Researcher: The target is a STAS domain-containing protein from an unclassified Chamaesiphon.

Target sequence: MAAPLKIIKPAGRIDSVKANELCNQVSALLATGNNQVLLDMTDVCSIDSSGLSALIIALKMLRTAGGNLYLCSIAAPVRDLLNLTRMDRLFEQPQDSQFEHDRQDTKYSGLKSC

Starting nanobody, numbered sequentially: QVQLQESGGGLVQAGGSLRLSCAASGSDDVIIAMGWYRQAPGKEREFVAGINLLGGTKYADSVKGRFTISRDNAKNTVYLQMNSLKPEDTAVYYCAVSFDLDMLDIDESEGSYDYWGQGTQVTVSS

Predicted starting complex, target first:
């Protein structure tokens, strides 16, 4: 049976305020029993150090709960920063057959479009 | 397998400085925490300093204010800047790394580190 996949779609620059919101959103999903989360980065144009920290913290929160955090649709500036720091290696790609999600036409990958 | 190569040890006068480096190779996985331990002759190995992927640090009380740990994530390298050295700092210094996300909260336990270097001698003379 496929696990439910919840989608968070941030926009703009992921700064300290957006980082805090992301961690709060993940905490809320965990509180309602959801531990499989996809971060749709389509509208994200940049990310600073607070944003990177939030991605790693969110990943730890979800993995501690037996789940995972996935990223998709990462623009080149953000992708290059993740590659430079090797943080891209922390994020797994979901396989379509493993997850039930709100949008069935979306493909999931760490560095692919949603 | 991960391989750790320490460098920068040697003989220095009390009050002097040394900088240790440790480069990790052999894995594409992300190193979550890197640390330094030391062992003086006849003593147990003790924690010196640790640093996590996000730049958070932890220091043993005996070195706070004198030693600074840093890391270069792109190079998988950790550094230990040792200032105001004392004869009591004489030891073999070991680099250690962990791939466990739980080590974002740095744990001083040796069992929390997955791989260890061969060690580099630091000798501080009077």
């Amino acid at each position: 049976m496929a696990a439910p996949l919840k989608i968070i779609k941030p926009a703009g620059r992921i700064d300290s305020v957006k980082a805090n919101e992301l961690c709060n959103q993940v905490s809320a999903l965990l509180a309602t029993g959801n531990n499989q989360v996809l971060l749709d980065m389509t509208d994200v144009c940049s990310i600073d150090s607070s944003g990177l920290s939030a991605l790693i913290i969110a990943l730890k929160m979800l993995r501690t709960a037996g789940g995972n955090l996935y990223l998709c649709s990462i623009a080149a500036p953000v992708r290059d920063l993740l590659n430079l720091t090797r943080m891209d290696r922390l994020f797994e790609q979901p396989q379509d057959s493993q997850f039930e999600h709100d949008r069935q036409d979306t493909k999931y990958s760490g560095l692919k479009s949603c | 397998q991960v391989q750790l190569q320490e460098s920068g040890g040697g003989l220095v006068q009390a009050g002097g400085s040394l900088r240790l480096s440790c480069a990790a190779s052999g894995s594409d996985d992300v190193i979550i925490a890197m640390g330094w331990y030391r062992q003086a002759p006849g003593k147990e190995r003790e924690f010196v300093a640790g640093i996590n992927l996000l730049g958070g640090t932890k220091y043993a009380d005996s070195v706070k204010g004198r030693f600074t740990i840093s890391r270069d994530n792109a190079k998988n390298t950790v550094y230990l800047q040792m200032n105001s050295l004392k004869p009591e700092d004489t030891a073999v210094y070991y680099c250690a790394v962990s791939f466990d996300l739980d080590m974002l909260d740095i744990d001083e336990s040796e069992g929390s580190y997955d791989y260890w270097g061969q060690g580099t001698q630091v000798t501080v003379s009077s």

Modeller: All structures and binding outcomes here are computed predictions, not assay measurements.

Researcher: In the binder's CDR2, L54 rests against the target's helical residues S53, I56 and I57. What does L54F do?

Modeller: Predicted binding is weaker, so leucine stays. The ring keeps target S53 and I56 but trades I57 for M87, while binder V30 loses target R89 and binder L104 loses I56. Its bulk may shift the fit.

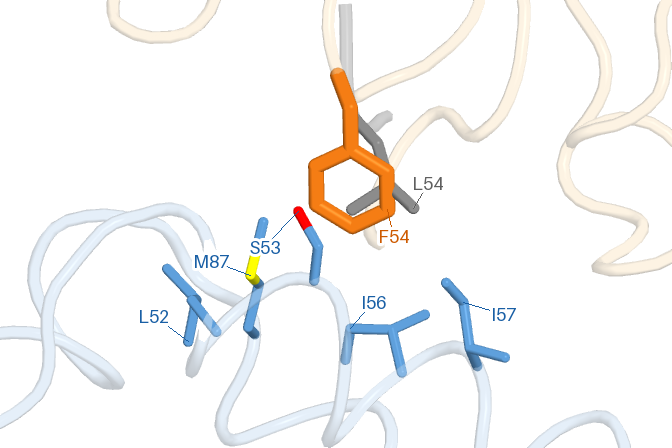
L54F beside target L52, S53, I56, I57 and M87, with the old side chain gray, the new orange and the target blue. These views use one predicted model apiece and draw its polar contacts as dashes; the description keeps to bonds found in a majority of the models.

Researcher: What about D29E/L54I? D29, in CDR1, has no lasting target contact.

Modeller: The modelled interaction gets stronger, and this becomes the parent sequence. I54 keeps leucine's three partners, E29 makes no steady contact, and binder L53 gains target I56. Isoleucine may suit the helix surface better, but neither mutation is isolated.

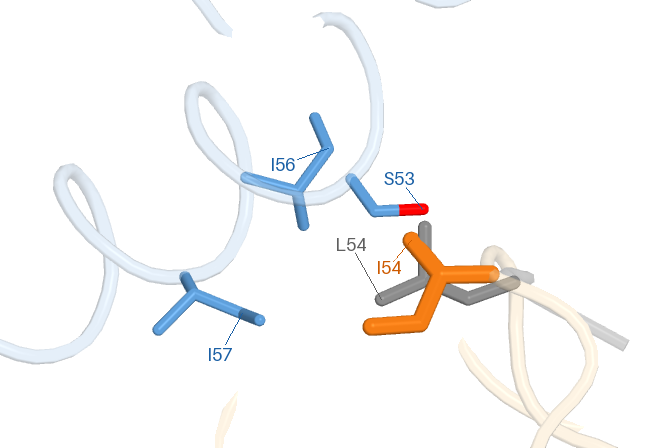
L54I beside target S53, I56 and I57.

Researcher: Binder L53 now touches target I56 and M87. How does L53I fare?

Modeller: It is predicted to strengthen binding and is carried forward. The partners are unchanged, so contacts don't explain the gain; branching nearer the backbone might steady the loop.

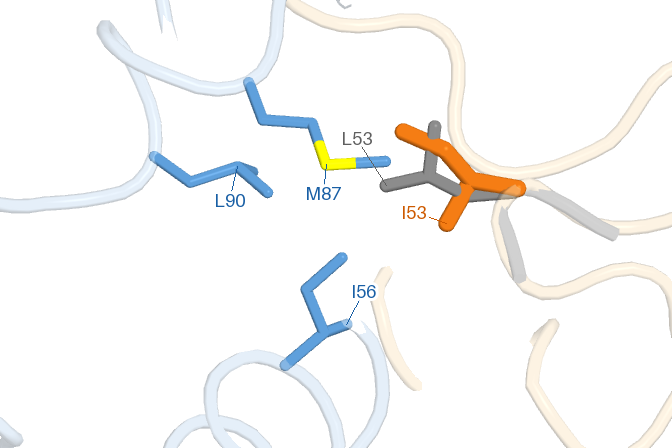
L53I beside target I56, M87 and L90.

Researcher: And E29D/I54L/G111E? I54 lies against target S53, I56 and I57, while E29 and CDR3's G111 have no steady partners.

Modeller: The calculation disfavors this variant. L54 meets the same three residues, and D29 and E111 engage nothing. That fits a preference for the E29/I54 pair, though G111E could contribute.

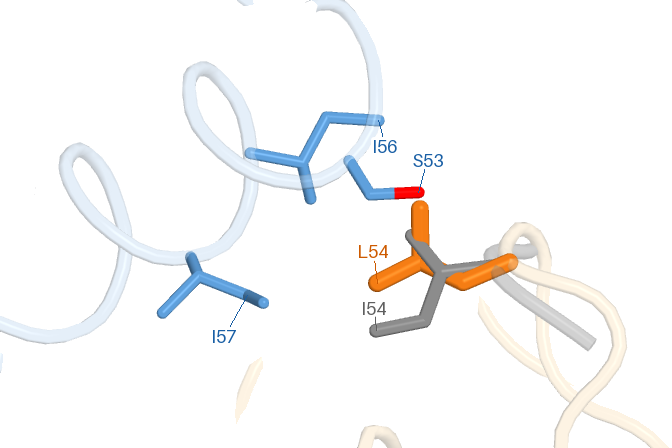
I54L beside target S53, I56 and I57.

Researcher: What if I54G removes that side chain from the helix?

Modeller: Predicted binding is much weaker, with no reliable bound arrangement. Glycine probably leaves target I56 and I57 uncovered and loosens the loop.

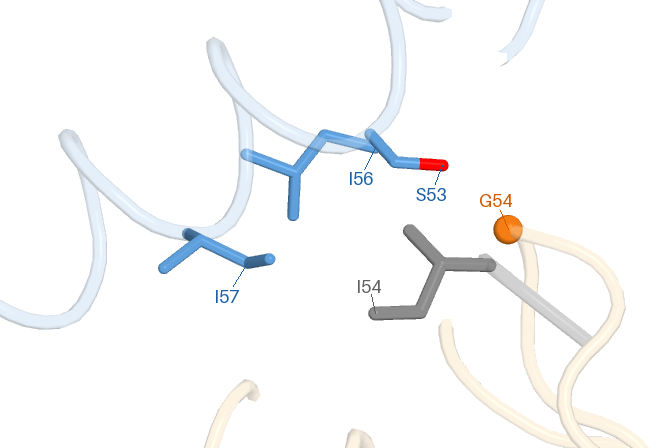
I54G beside target S53, I56 and I57.

Researcher: Take D28Q/L104Q/D105W. CDR1's D28 forms a salt bridge with target R89. In CDR3, L104 touches target I56 and K60, and D105 pairs with that lysine.

Modeller: The modelled interaction gets far weaker. Q28 disengages, W105 only grazes target S53 and I57, and Q104 hydrogen-bonds to S53 and keeps I56. CDR2 and framework contacts also shift. Losing two salt bridges plausibly hurts, but the three effects can't be separated.

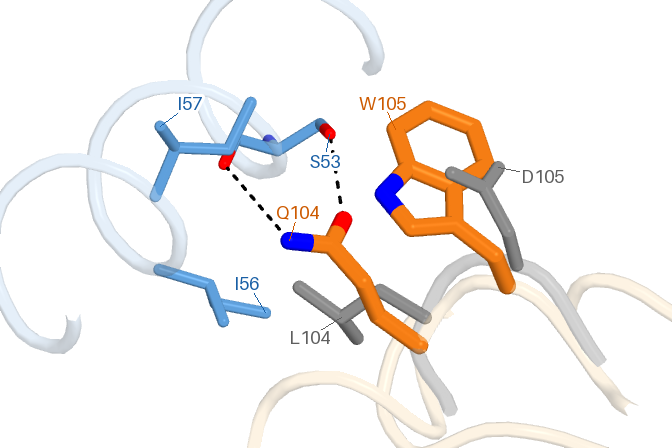
L104Q/D105W beside target S53, I56 and I57, with the old binder laid onto the new pose.

Researcher: How about V30S/G111E/S112A? CDR1's V30 sits against target R89 and L90; the two CDR3 residues have no steady contacts.

Modeller: This is favored by the calculation and becomes the parent sequence. S30 keeps target L90 and hydrogen-bonds to the backbone of target loop residue R86. Binder E29 gains a salt bridge to R89 and binder I32 reaches L90, although I53 loses target I56. Serine's small polar side chain may resettle CDR1, but E111 and A112, still without partners, could act indirectly.

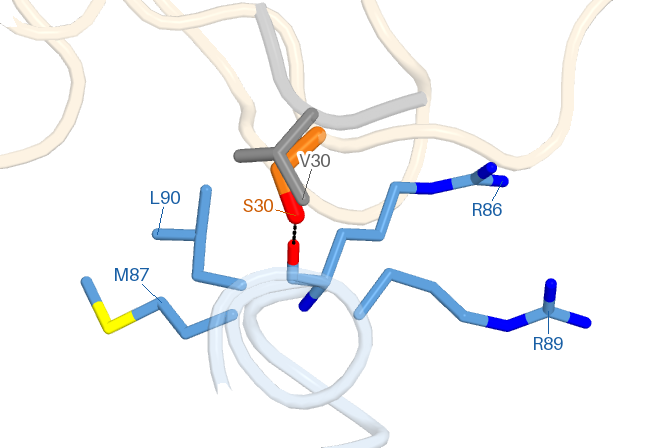
V30S beside target R86, M87, R89 and L90.

Researcher: Binder L104 still touches target I56 and K60. What does L104Q do alone?

Modeller: It is predicted to weaken binding greatly. Q104 hydrogen-bonds to the side chain and backbone of target S53 and keeps I56, but leaves K60. Binder I54 trades target I56 and I57 for L52, and E29 loses its salt bridge. The new hydrogen bonds apparently can't repay the disturbed hydrophobic packing.

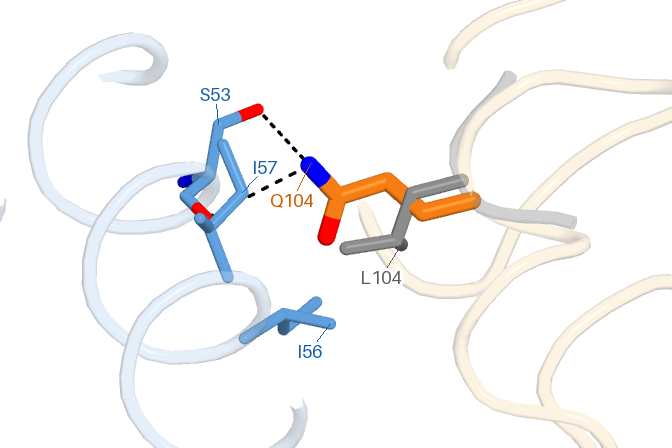
L104Q beside target S53, I56 and I57, with the old binder laid onto the new pose.

Researcher: And I53V/D102Y/D105Q? I53 touches target M87, CDR3's D102 brushes target K60 and T64, and D105 pairs with K60.

Modeller: Predicted binding is far weaker, and no dependable pose emerges. Neutral glutamine can't form the salt bridge, though the smaller valine or bulky tyrosine may also matter.

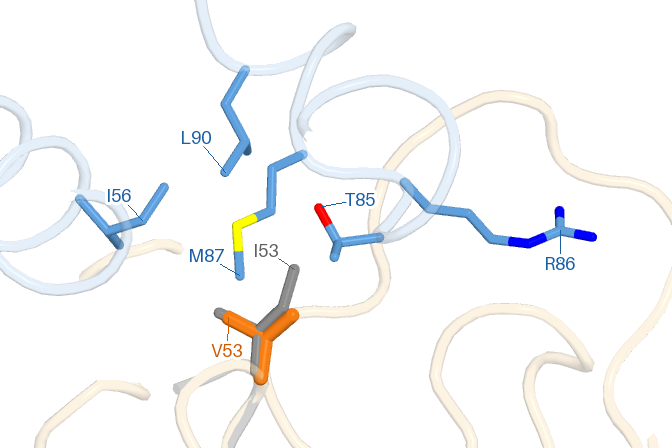
I53V beside target I56, T85, R86, M87 and L90, with the variant laid onto the earlier pose.

Researcher: CDR3's L101 lies against target L59, K60 and R63. What happens with L101Q?

Modeller: The calculation strongly disfavors it and can't place the binder reliably. That target leucine and the carbon stems of the lysine and arginine likely form a greasy surface ill suited to an amide.

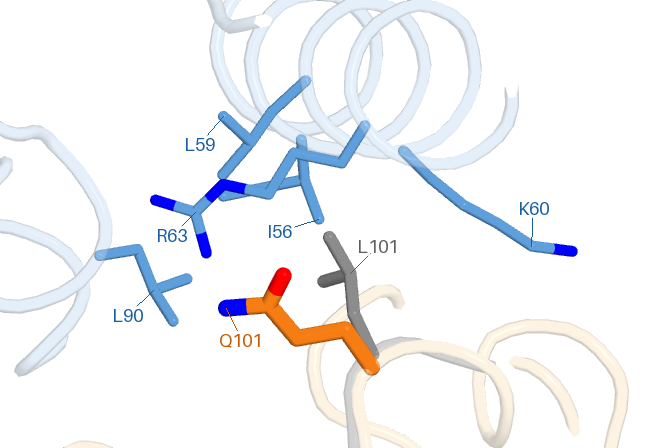
L101Q beside target I56, L59, K60, R63 and L90, with the variant laid onto the earlier pose.

Researcher: Consider D28F/I54L. D28 pairs with target R89, and I54 covers target S53, I56 and I57.

Modeller: The modelled interaction gets weaker. F28 only skims R89, binder E29 also loses its salt bridge, and L54 misses I57. Framework N73 and N76 lose contacts with target R86. Both the lost charge and the altered packing may contribute.

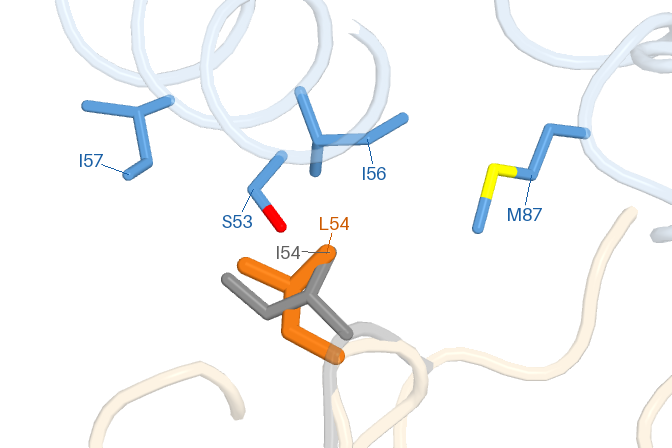
I54L beside target S53, I56, I57 and M87.

Researcher: What about I53V alone, where isoleucine touches target M87?

Modeller: Predicted binding is weaker, although valine keeps M87 and adds target I56. The contacts don't explain this. Since isoleucine also beats leucine here, both size and branching may count.

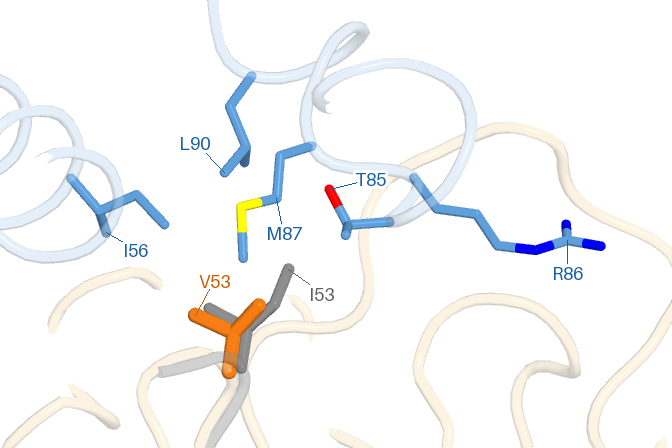
I53V beside target I56, T85, R86, M87 and L90.

Researcher: How does S30G/L101I/D105E fare? S30 meets the target's R86 backbone and L90, L101 its L59, K60 and R63, and D105 its K60.

Modeller: The combination is predicted to weaken binding. E105 preserves the salt bridge, but G30 makes only glancing contacts and I101 keeps just K60. Binder E29 loses target R89, while D28 gains a backbone hydrogen bond to it and I53 reaches target L90. Thinner contact at 30 and 101 is a plausible cause.

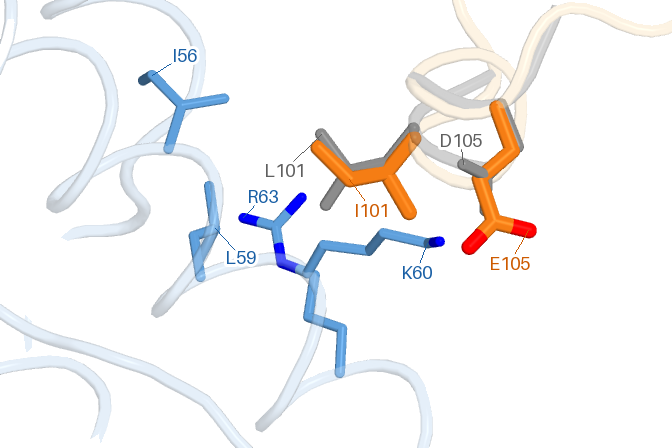
L101I/D105E beside target I56, L59, K60 and R63.

Researcher: In the parent sequence, E29 forms a salt bridge with target R89. What does E29I do?

Modeller: The modelled interaction gets much weaker, leaving no trustworthy pose. This position begins without a partner, but its charge now seems important.

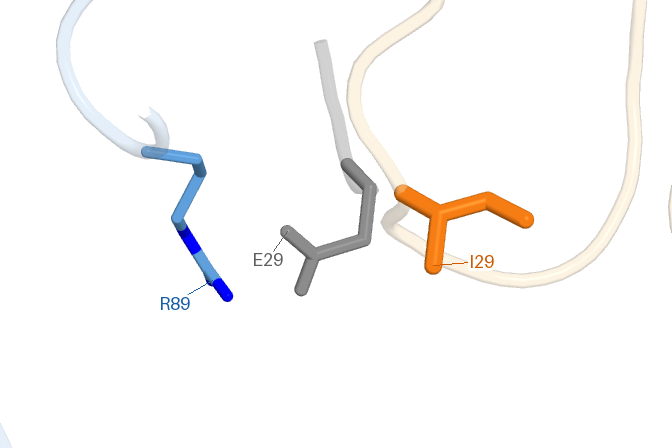
E29I beside target R89, with the variant laid onto the earlier pose.

Researcher: And I54F/D105Y, replacing the isoleucine on target S53, I56 and I57 and the aspartate paired with target K60?

Modeller: It is heavily disfavored by the calculation, with no convincing bound arrangement. Phenylalanine may crowd the helix and tyrosine lacks the negative charge, but their shares are unknown.

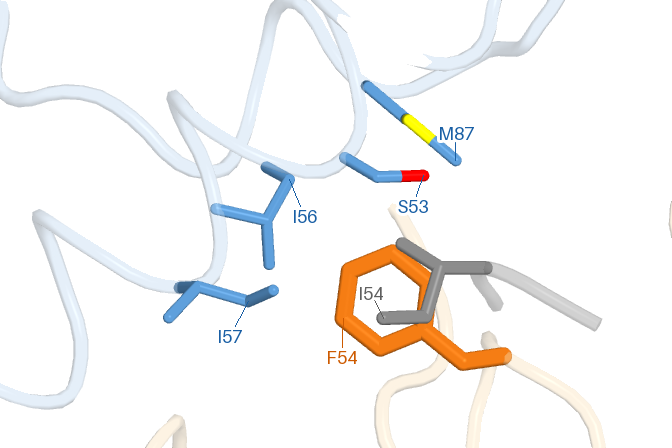
I54F beside target S53, I56, I57 and M87.

Researcher: What about L101D, at the leucine touching target L59, K60 and R63?

Modeller: Predicted binding is much weaker, and the binder's placement is uncertain. Despite the positive charges nearby, this site probably needs nonpolar packing, as L101Q also suggests.

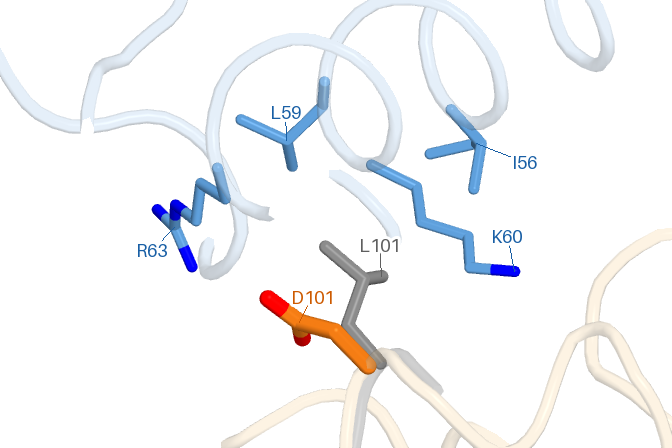
L101D beside target I56, L59, K60 and R63, with the variant laid onto the earlier pose.

Researcher: Which design is best overall?

Modeller: The one carrying D29E/V30S/L53I/L54I/G111E/S112A. Its predicted binding is far stronger than the starting nanobody's, and its interface is modelled with confidence.

Final sequence: QVQLQESGGGLVQAGGSLRLSCAASGSDESIIAMGWYRQAPGKEREFVAGINIIGGTKYADSVKGRFTISRDNAKNTVYLQMNSLKPEDTAVYYCAVSFDLDMLDIDESEEAYDYWGQGTQVTVSS

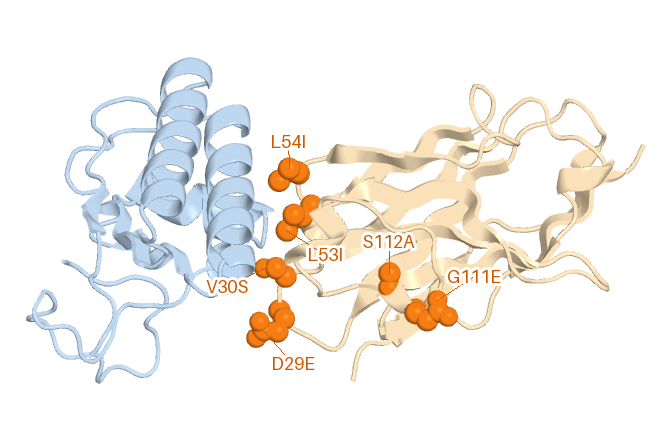
The final complex, with the target pale blue, the binder pale orange and the changed side chains as orange spheres.

Researcher: What does this target want from a binder?

Modeller: The predictions favor an aliphatic center flanked by acids. In CDR2, they favor isoleucine at 53 against target M87, and at 54 against target S53, I56 and I57. In CDR3, they favor leucine at 101 against target L59, K60 and R63, and at 104 against I56 and K60.

Around that center, binder D28 and E29 pair with target R89, and D105 with target K60, though 28 and 105 are never mutated alone. The backbone of target R86 hydrogen-bonds with the binder's small polar S30 and framework N73 and A74.

The predictions disfavor glycine or phenylalanine at 54, valine at 53, polar replacements for either CDR3 leucine, and variants that remove the salt-bridging acids.